The target is a thioredoxin domain-containing protein from the Chlorella clade.

Target sequence: MLAACSRALVRQQRVAPALWQTARHYAAGGSKVVELQSDAEYQQALKDLTTSKGAAVIDFTAKWCGPCKMIAPIYEELAAELGDKVKFYKIDIDNEAVQQAVIENSVAAVPTFIGYQGPDRVTAFSGADKAMLKRMALELSGSLAKSK

Starting minibinder: SVEYEFQKFLIRANMQKGKSVTVKKAREELKKMIGKDYSEREVRRILRRVIKRYPQFKKLLKQ

Backbone model:
Amino acid sequence: MLAACSRALVRQQRVAPALWQTARHYAAGGSKVVELQSDAEYQQALKDLTTSKGAAVIDFTAKWCGPCKMIAPIYEELAAELGDKVKFYKIDIDNEAVQQAVIENSVAAVPTFIGYQGPDRVTAFSGADKAMLKRMALELSGSLAKSK
Amino acid sequence: SVEYEFQKFLIRANMQKGKSVTVKKAREELKKMIGKDYSEREVRRILRRVIKRYPQFKKLLKQ
């Protein structure tokens, strides 16, 4: 019952923490989903996608929305699995600081998921459809056929 | 903006079962959210503009 277990845990922990320090602001508790807190952050996210030619999903959500709560674990799981290939953001539609993002994306329901390739919106759907969300994330990651 | 506040209100109302939104109810909610008492004419004008942008809310305004 001596210190043998402690030694193995210490070695594994050394590698993981260093990789996360270069990431942008992350949520407490290890979530890979980044909540955009202002229209400035939203615009910077789009600018970053333009520069990197990367892909992203934005989850337009609300705290009072039951279906949003039901699908949130799937969104977190996809962010953990595909976060190195696709950026996963969320916007609370009730946050006045992001109202421009909510308006310009014509959000009319929650949850609404919009997929971006570079600065372009390439796909979107509304509702807590787990299969459609997974397909959207895989297509944006390059794990599915790229032709439309 | 007033249109953004109505957008949020209509999204919430659309997710509730058996709901409808009258101009009177919209006025009451706008007063609570913004603290200004718009006339029913002003509220109706704003709602028409919002419905033009978001036609899916049109079902909510029938009573």
């Amino acid at each position: 019952m001596l210190a043998a277990c402690s030694r193995a845990l210490v070695r594994q922990q050394r590698v993981a923490p260093a990789l996360w320090q270069t990431a942008r602001h992350y949520a407490a508790g290890g979530s890979k989903v980044v909540e955009l807190q202002s229209d400035a952050e939203y615009q910077q996210a789009l600018k970053d996608l333009t520069t990197s030619k990367g892909a992203a999903v934005i989850d337009f959500t609300a705290k009072w929305c039951g279906p949003c709560k039901m699908i949130a674990p799937i969104y977190e799981e996809l962010a953990a699995e595909l976060g190195d290939k696709v950026k996963f953001y969320k916007i609370d539609i009730d946050n006045e600081a992001v109202q421009q993002a909510v308006i310009e994306n014509s959000v009319a329901a929650v949850p609404t998921f919009i997929g971006y390739q570079g600065p372009d919106r390439v796909t979107a759907f509304s509702g807590a459809d787990k299969a459609m969300l997974k397909r959207m994330a895989l297509e944006l990651s390059g794990s599915l056929a790229k032709s439309k | 903006s007033v249109e953004y506040e109505f957008q949020k209100f209509l999204i919430r109302a659309n997710m509730q079962k058996g709901k409808s939104v009258t101009v009177k109810k919209a006025r009451e909610e706008l007063k609570k959210m913004i603290g200004k008492d718009y006339s029913e004419r002003e509220v109706r004008r704003i709602l028409r503009r919002v419905i033009k942008r978001y036609p899916q809310f049109k079902k909510l305004l029938k009573q």

Every structure and outcome here is a computed prediction, not a lab measurement.

The first step makes K8Q in the starting design, which serves as the template, and predicted affinity falls sharply. Lys8, on the binder's first helix, lies against the target's Asp94, and with glutamine the binder has no reliable placement. Losing a positive charge beside an acidic residue may be the cause.

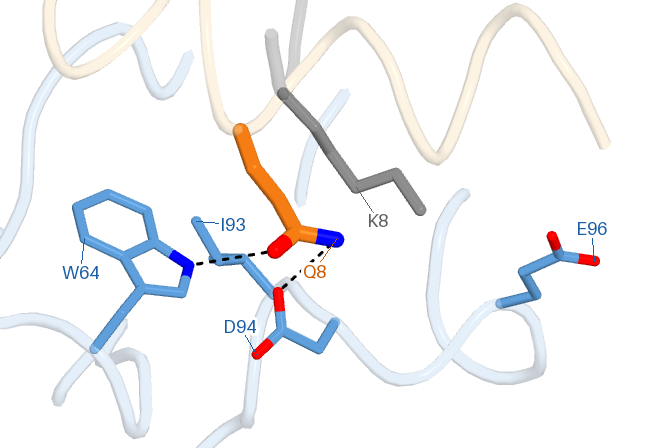
K8Q, with the old side chain in gray, the new one in orange, and target residues Trp64, Ile93, Asp94 and Glu96 in blue. Throughout, dashed lines are the polar contacts of just the one model drawn; the description keeps to bonds found in a majority of the models.

E5R is expected to reduce affinity. The binder's Glu5 sits near the target's Glu96, so a positive arginine might seem a natural cure for the repulsion. Yet the modelled complex becomes uncertain, leaving no contacts to explain the result.

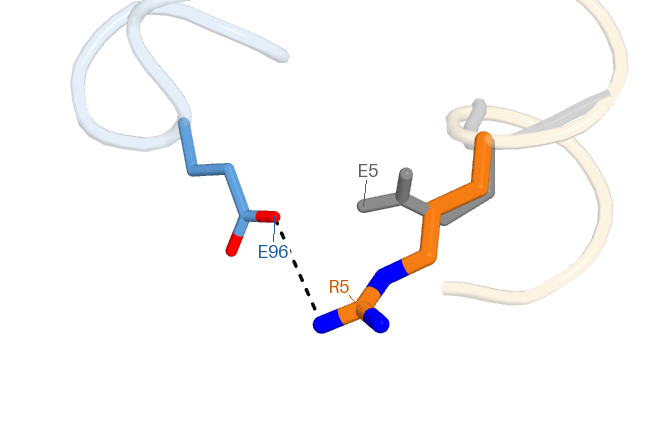
E5R beside the target's Glu96.

With F57Y, predicted binding is reduced. Phe57, on the binder's fourth helix, rests on the target's Ala108, while the tyrosine variant finds no convincing fit. The added hydroxyl may be hard to accommodate at this nonpolar contact.

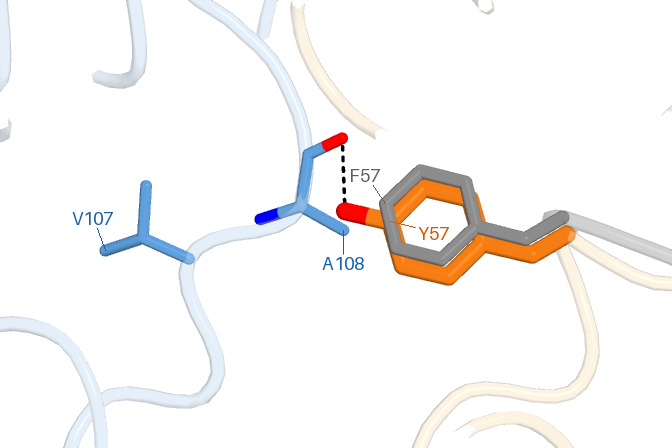
F57Y with the target's Val107 and Ala108.

Next comes Y4N, and predicted affinity falls. The binder's Tyr4 lies against the target's Glu96, Gln99, Val102 and Ile103 and hydrogen-bonds to the backbone of Ile93 and Asn95. Asparagine is probably too short to do both jobs, and the binder's position becomes unclear.

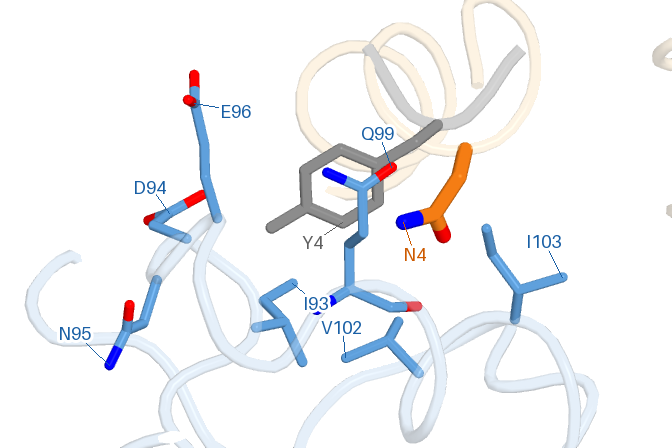
Y4N laid onto the template's pose, among the target's Ile93, Asn95, Glu96, Gln99, Val102 and Ile103.

I11L is expected to reduce affinity greatly. The binder's Ile11 nestles among the target's Trp64, Ile93, Val107, Ala108 and Ala109. Leucine is just as large and similarly greasy but branches at a different carbon, and it yields no dependable complex. This hydrophobic patch seems to select for shape.

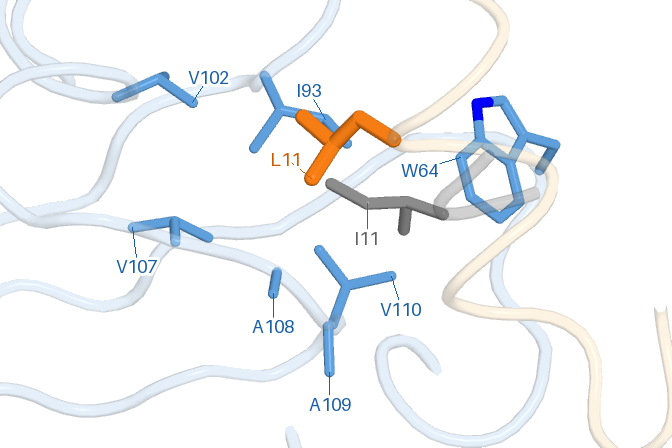
I11L amid the target's Trp64, Ile93, Val102 and Val107 through Val110.

After M15K, predicted binding is much reduced. The binder's Met15 touches the target's Trp64, Pro67 and Val110, whereas the lysine variant cannot be placed with confidence. A charge is probably costly to bury against such nonpolar neighbors.

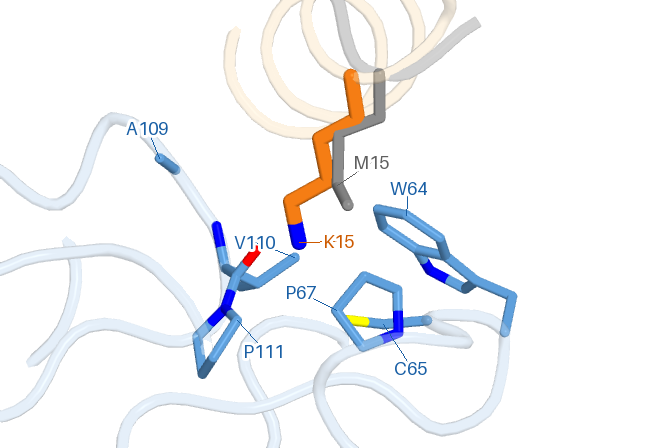
M15K overlaid on the template's pose, near the target's Trp64, Pro67 and Val110.

Q7W lowers predicted affinity. The binder's Gln7 hydrogen-bonds to the backbone of the target's Val107. A bulky tryptophan may be unable to reproduce that bond in the space available, and no clear binding arrangement emerges. The starting design is still the template.

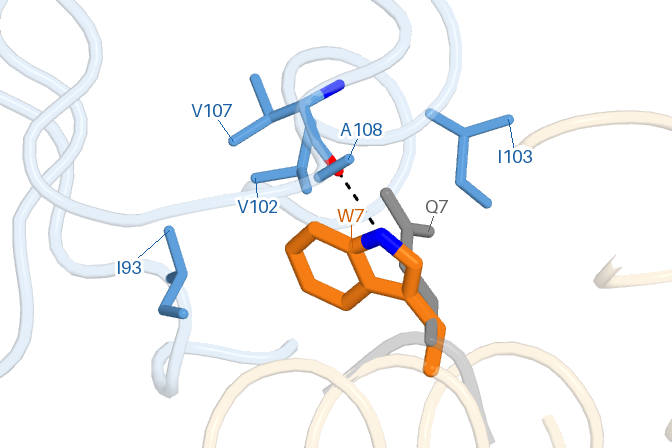
Q7W with the target's Ile93, Val102, Ile103, Val107 and Ala108.

With Y54N, predicted affinity rises sharply. Position 54 lies in a binder loop, and both tyrosine and asparagine touch the target's Ser106. The differences appear along the binder's first helix: Gln7 now meets the target's Val102, Ile11 reaches Val110, and Asn14 hydrogen-bonds to the backbone of Ala108, though Met15 leaves Pro67. The smaller loop residue may let that helix settle more snugly. This variant becomes the template.

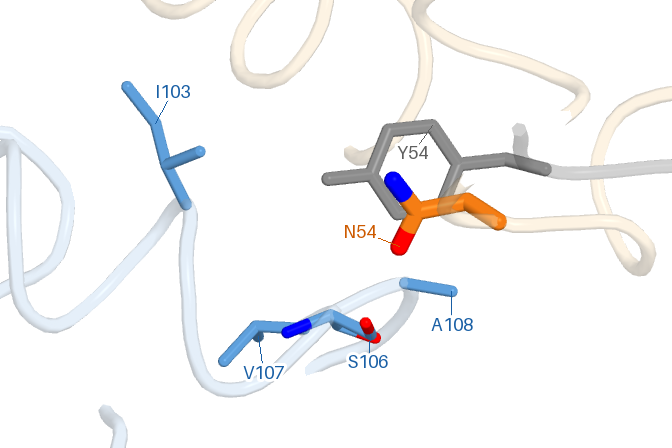
Y54N near the target's Ile103, Ser106, Val107 and Ala108.

Q56E leaves predicted binding essentially unchanged. On the binder's fourth helix, glutamate leans on the target's Ala108 as glutamine does, suggesting that their shared shape matters more than charge. The template keeps Gln56.

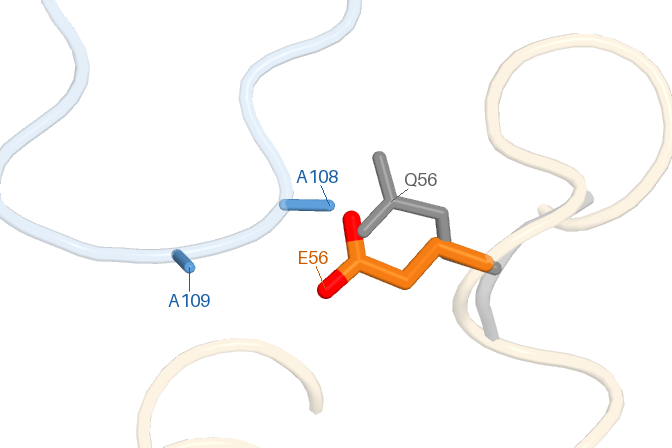
Q56E beside the target's Ala108 and Ala109.

After E5Q, predicted affinity holds about level. Glutamine removes the binder's negative charge near the target's Glu96 and hydrogen-bonds to that residue instead. This looks favorable, but since arginine does not help either, the original repulsion is probably a minor burden. Glu5 stays.

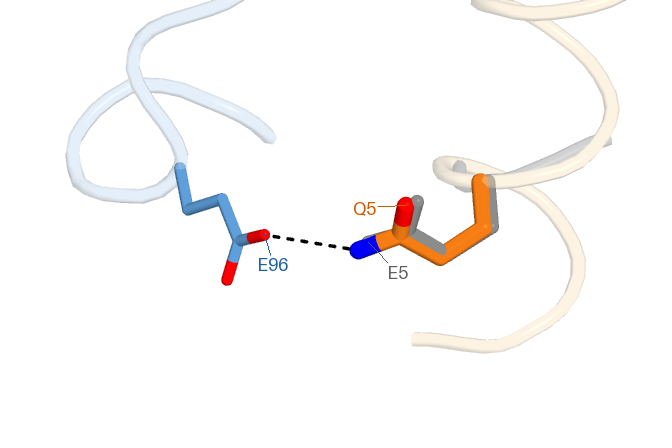
E5Q next to the target's Glu96.

Y4M is expected to reduce affinity substantially. In this template, the binder's Tyr4 hydrogen-bonds to the target backbone from Ile93 through Glu96. Methionine touches the target's Asp94, Glu96 and Gln99 but gives up those bonds, along with the contacts to Val102 and Ile103. Nearby hydrogen bonds also rearrange, with the binder's Ser1 releasing the target's Gln99 and Gln7 taking it up. Together with Y4N, this suggests that the site favors a large ring with a polar tip.

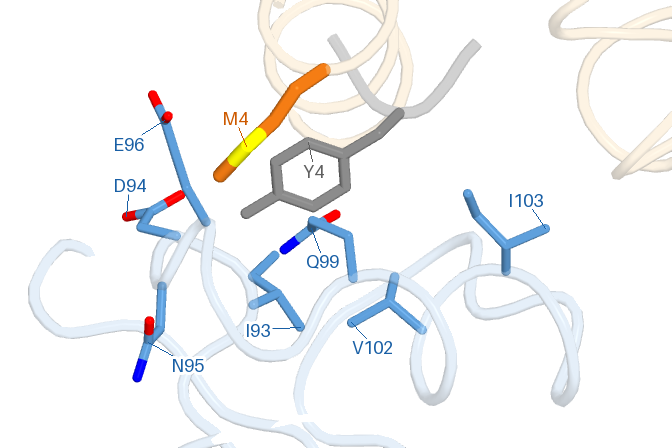
Y4M among the target's Ile93 through Glu96, Gln99, Val102 and Ile103.

F57M reduces predicted binding. Methionine preserves the contact with the target's Ala108, but the binder's Gln7 no longer rests against the target's Val102. Since tyrosine also falls short, a rigid, wholly nonpolar ring may be best at holding this part of the binder in place.

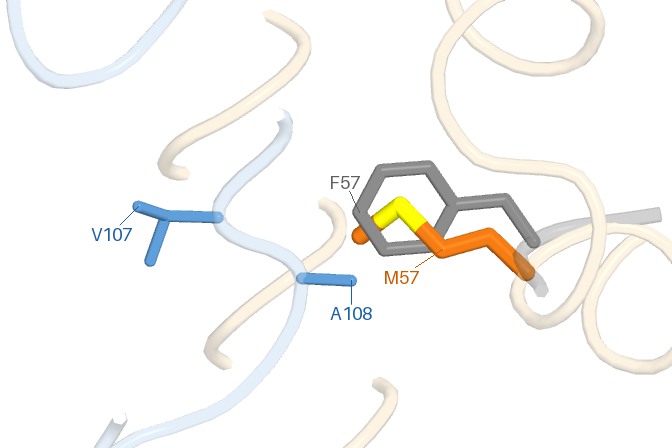
F57M beside the target's Val107 and Ala108.

With I11F, predicted affinity falls steeply. The binder's Ile11 now contacts the target's Trp64, Ile93 and Val107 through Val110, and phenylalanine leaves the complex poorly defined. As with leucine, being hydrophobic is apparently not enough without the matching shape.

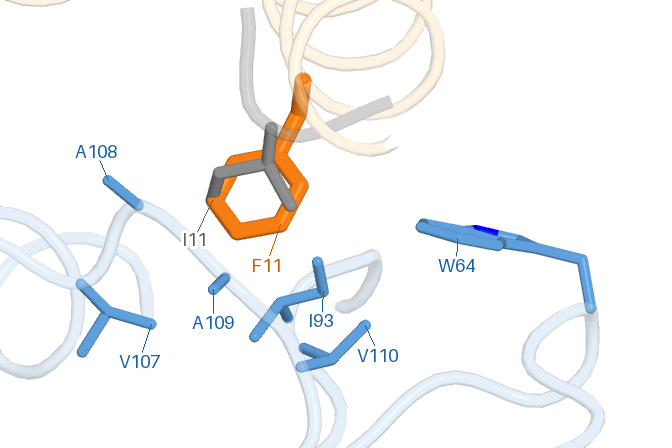
I11F amid the target's Trp64, Ile93 and Val107 through Val110.

A13V is expected to enhance affinity. Neither alanine nor valine at this first-helix position makes lasting contact with the target. Elsewhere, the binder's Ile11 loses the target's Val110, and the backbone of binder Arg53 loses a hydrogen bond to Ser106, so the contacts do not explain the gain. The change joins Y54N in the template.

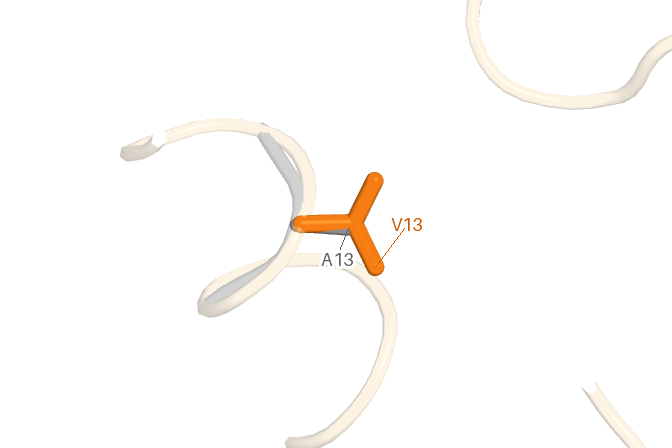
A13V, with no target residue near enough to be drawn.

After N14T, predicted binding is reduced. The binder's Asn14 hydrogen-bonds to the backbone of the target's Ala108, which threonine only grazes, perhaps because its hydroxyl cannot reach as far as the amide. The binder's Ile11 regains the target's Val110, while Met15 slips off Ala109. Asn14 is retained.

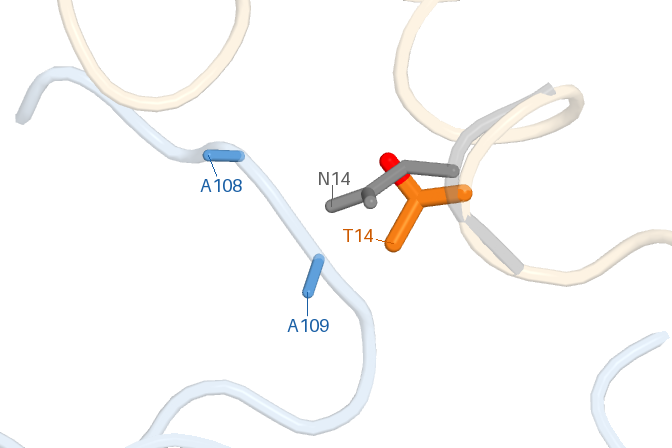
N14T near the target's Ala108 and Ala109.

S1N makes little difference to predicted affinity. The binder's N-terminal serine hydrogen-bonds to the target's Gln99 through both backbone and side chain, whereas asparagine merely brushes Gln99 and Ile103. Those bonds may be worth little at a chain end, or a renewed contact between the binder's Lys8 and the target's Asp94 may compensate. The template keeps Ser1.

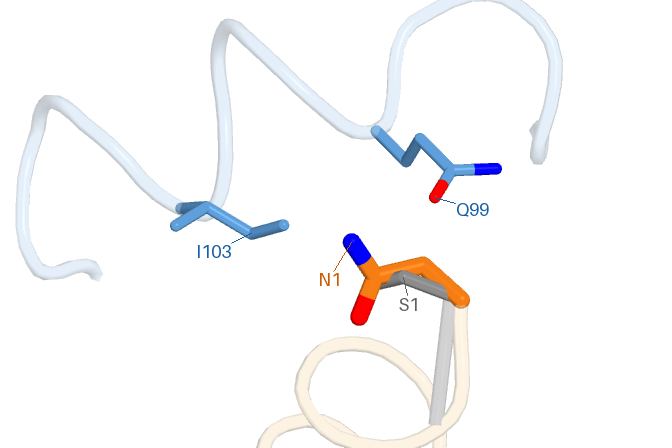
S1N with the target's Gln99 and Ile103.

With Q7L, predicted affinity falls. The binder's Gln7 lies against the target's Val102 and hydrogen-bonds to the backbone of Val102 and Val107. Leucine's side chain cannot form such bonds and touches Ile103 instead. The binder's Ser1 also shifts from the target's Gln99 to Glu96, and Tyr4 loses its bond to Asn95. As with tryptophan, the missing amide is a likely cause, and Gln7 stays.

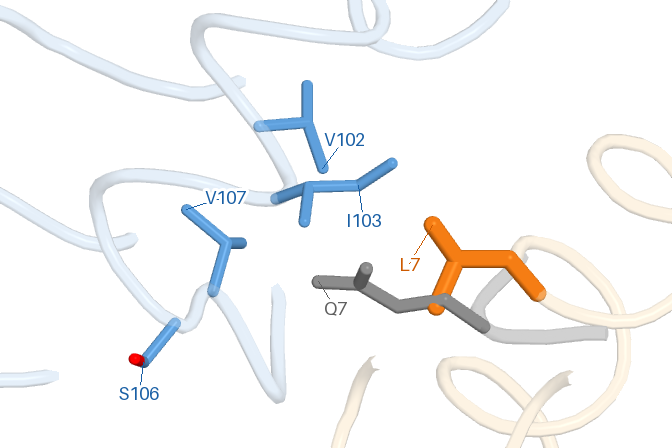
Q7L among the target's Val102, Ile103, Ser106 and Val107.

The best design overall carries A13V/Y54N. Its modelled interface is confident, and its predicted binding is greatly improved over the start.

Final minibinder: SVEYEFQKFLIRVNMQKGKSVTVKKAREELKKMIGKDYSEREVRRILRRVIKRNPQFKKLLKQ

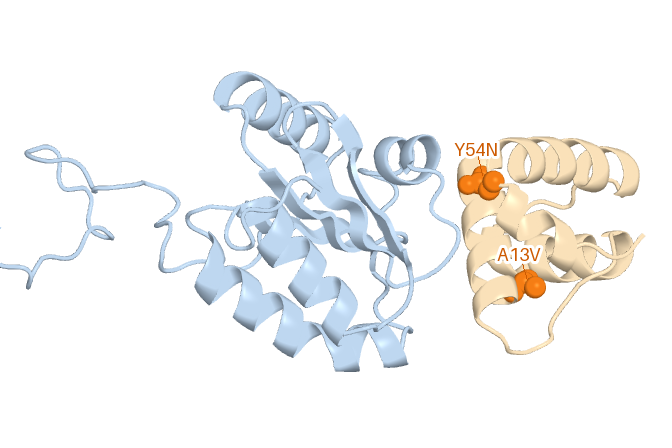
The final complex, with the target in pale blue, the binder in pale orange, and the A13V/Y54N side chains as orange spheres.

Against this target, the predictions favor a binder whose first helix combines closely fitted nonpolar side chains with hydrogen bonds to the target's backbone. The binder's Ile11 and Met15 cover the hydrophobic patch around the target's Trp64, while Tyr4 supplies a broad ring and bonds to the target loop spanning Ile93 to Glu96. The amides of binder Gln7 and Asn14 reach the target backbone at Val102, Val107 and Ala108. Lys8 is also worth keeping, although its contact with the target's Asp94 comes and goes.

Elsewhere on the binder, the predictions favor phenylalanine at 57, asparagine over tyrosine at 54 and, for unclear reasons, valine over alanine at 13. Positions 1, 5 and 56 tolerate the mild polar changes tried. The changes to avoid, as modelled, are reshaping Ile11 or Phe57, removing the ring of Tyr4, replacing the amides at 7 and 14, neutralizing Lys8, and putting a positive charge at 5 or 15.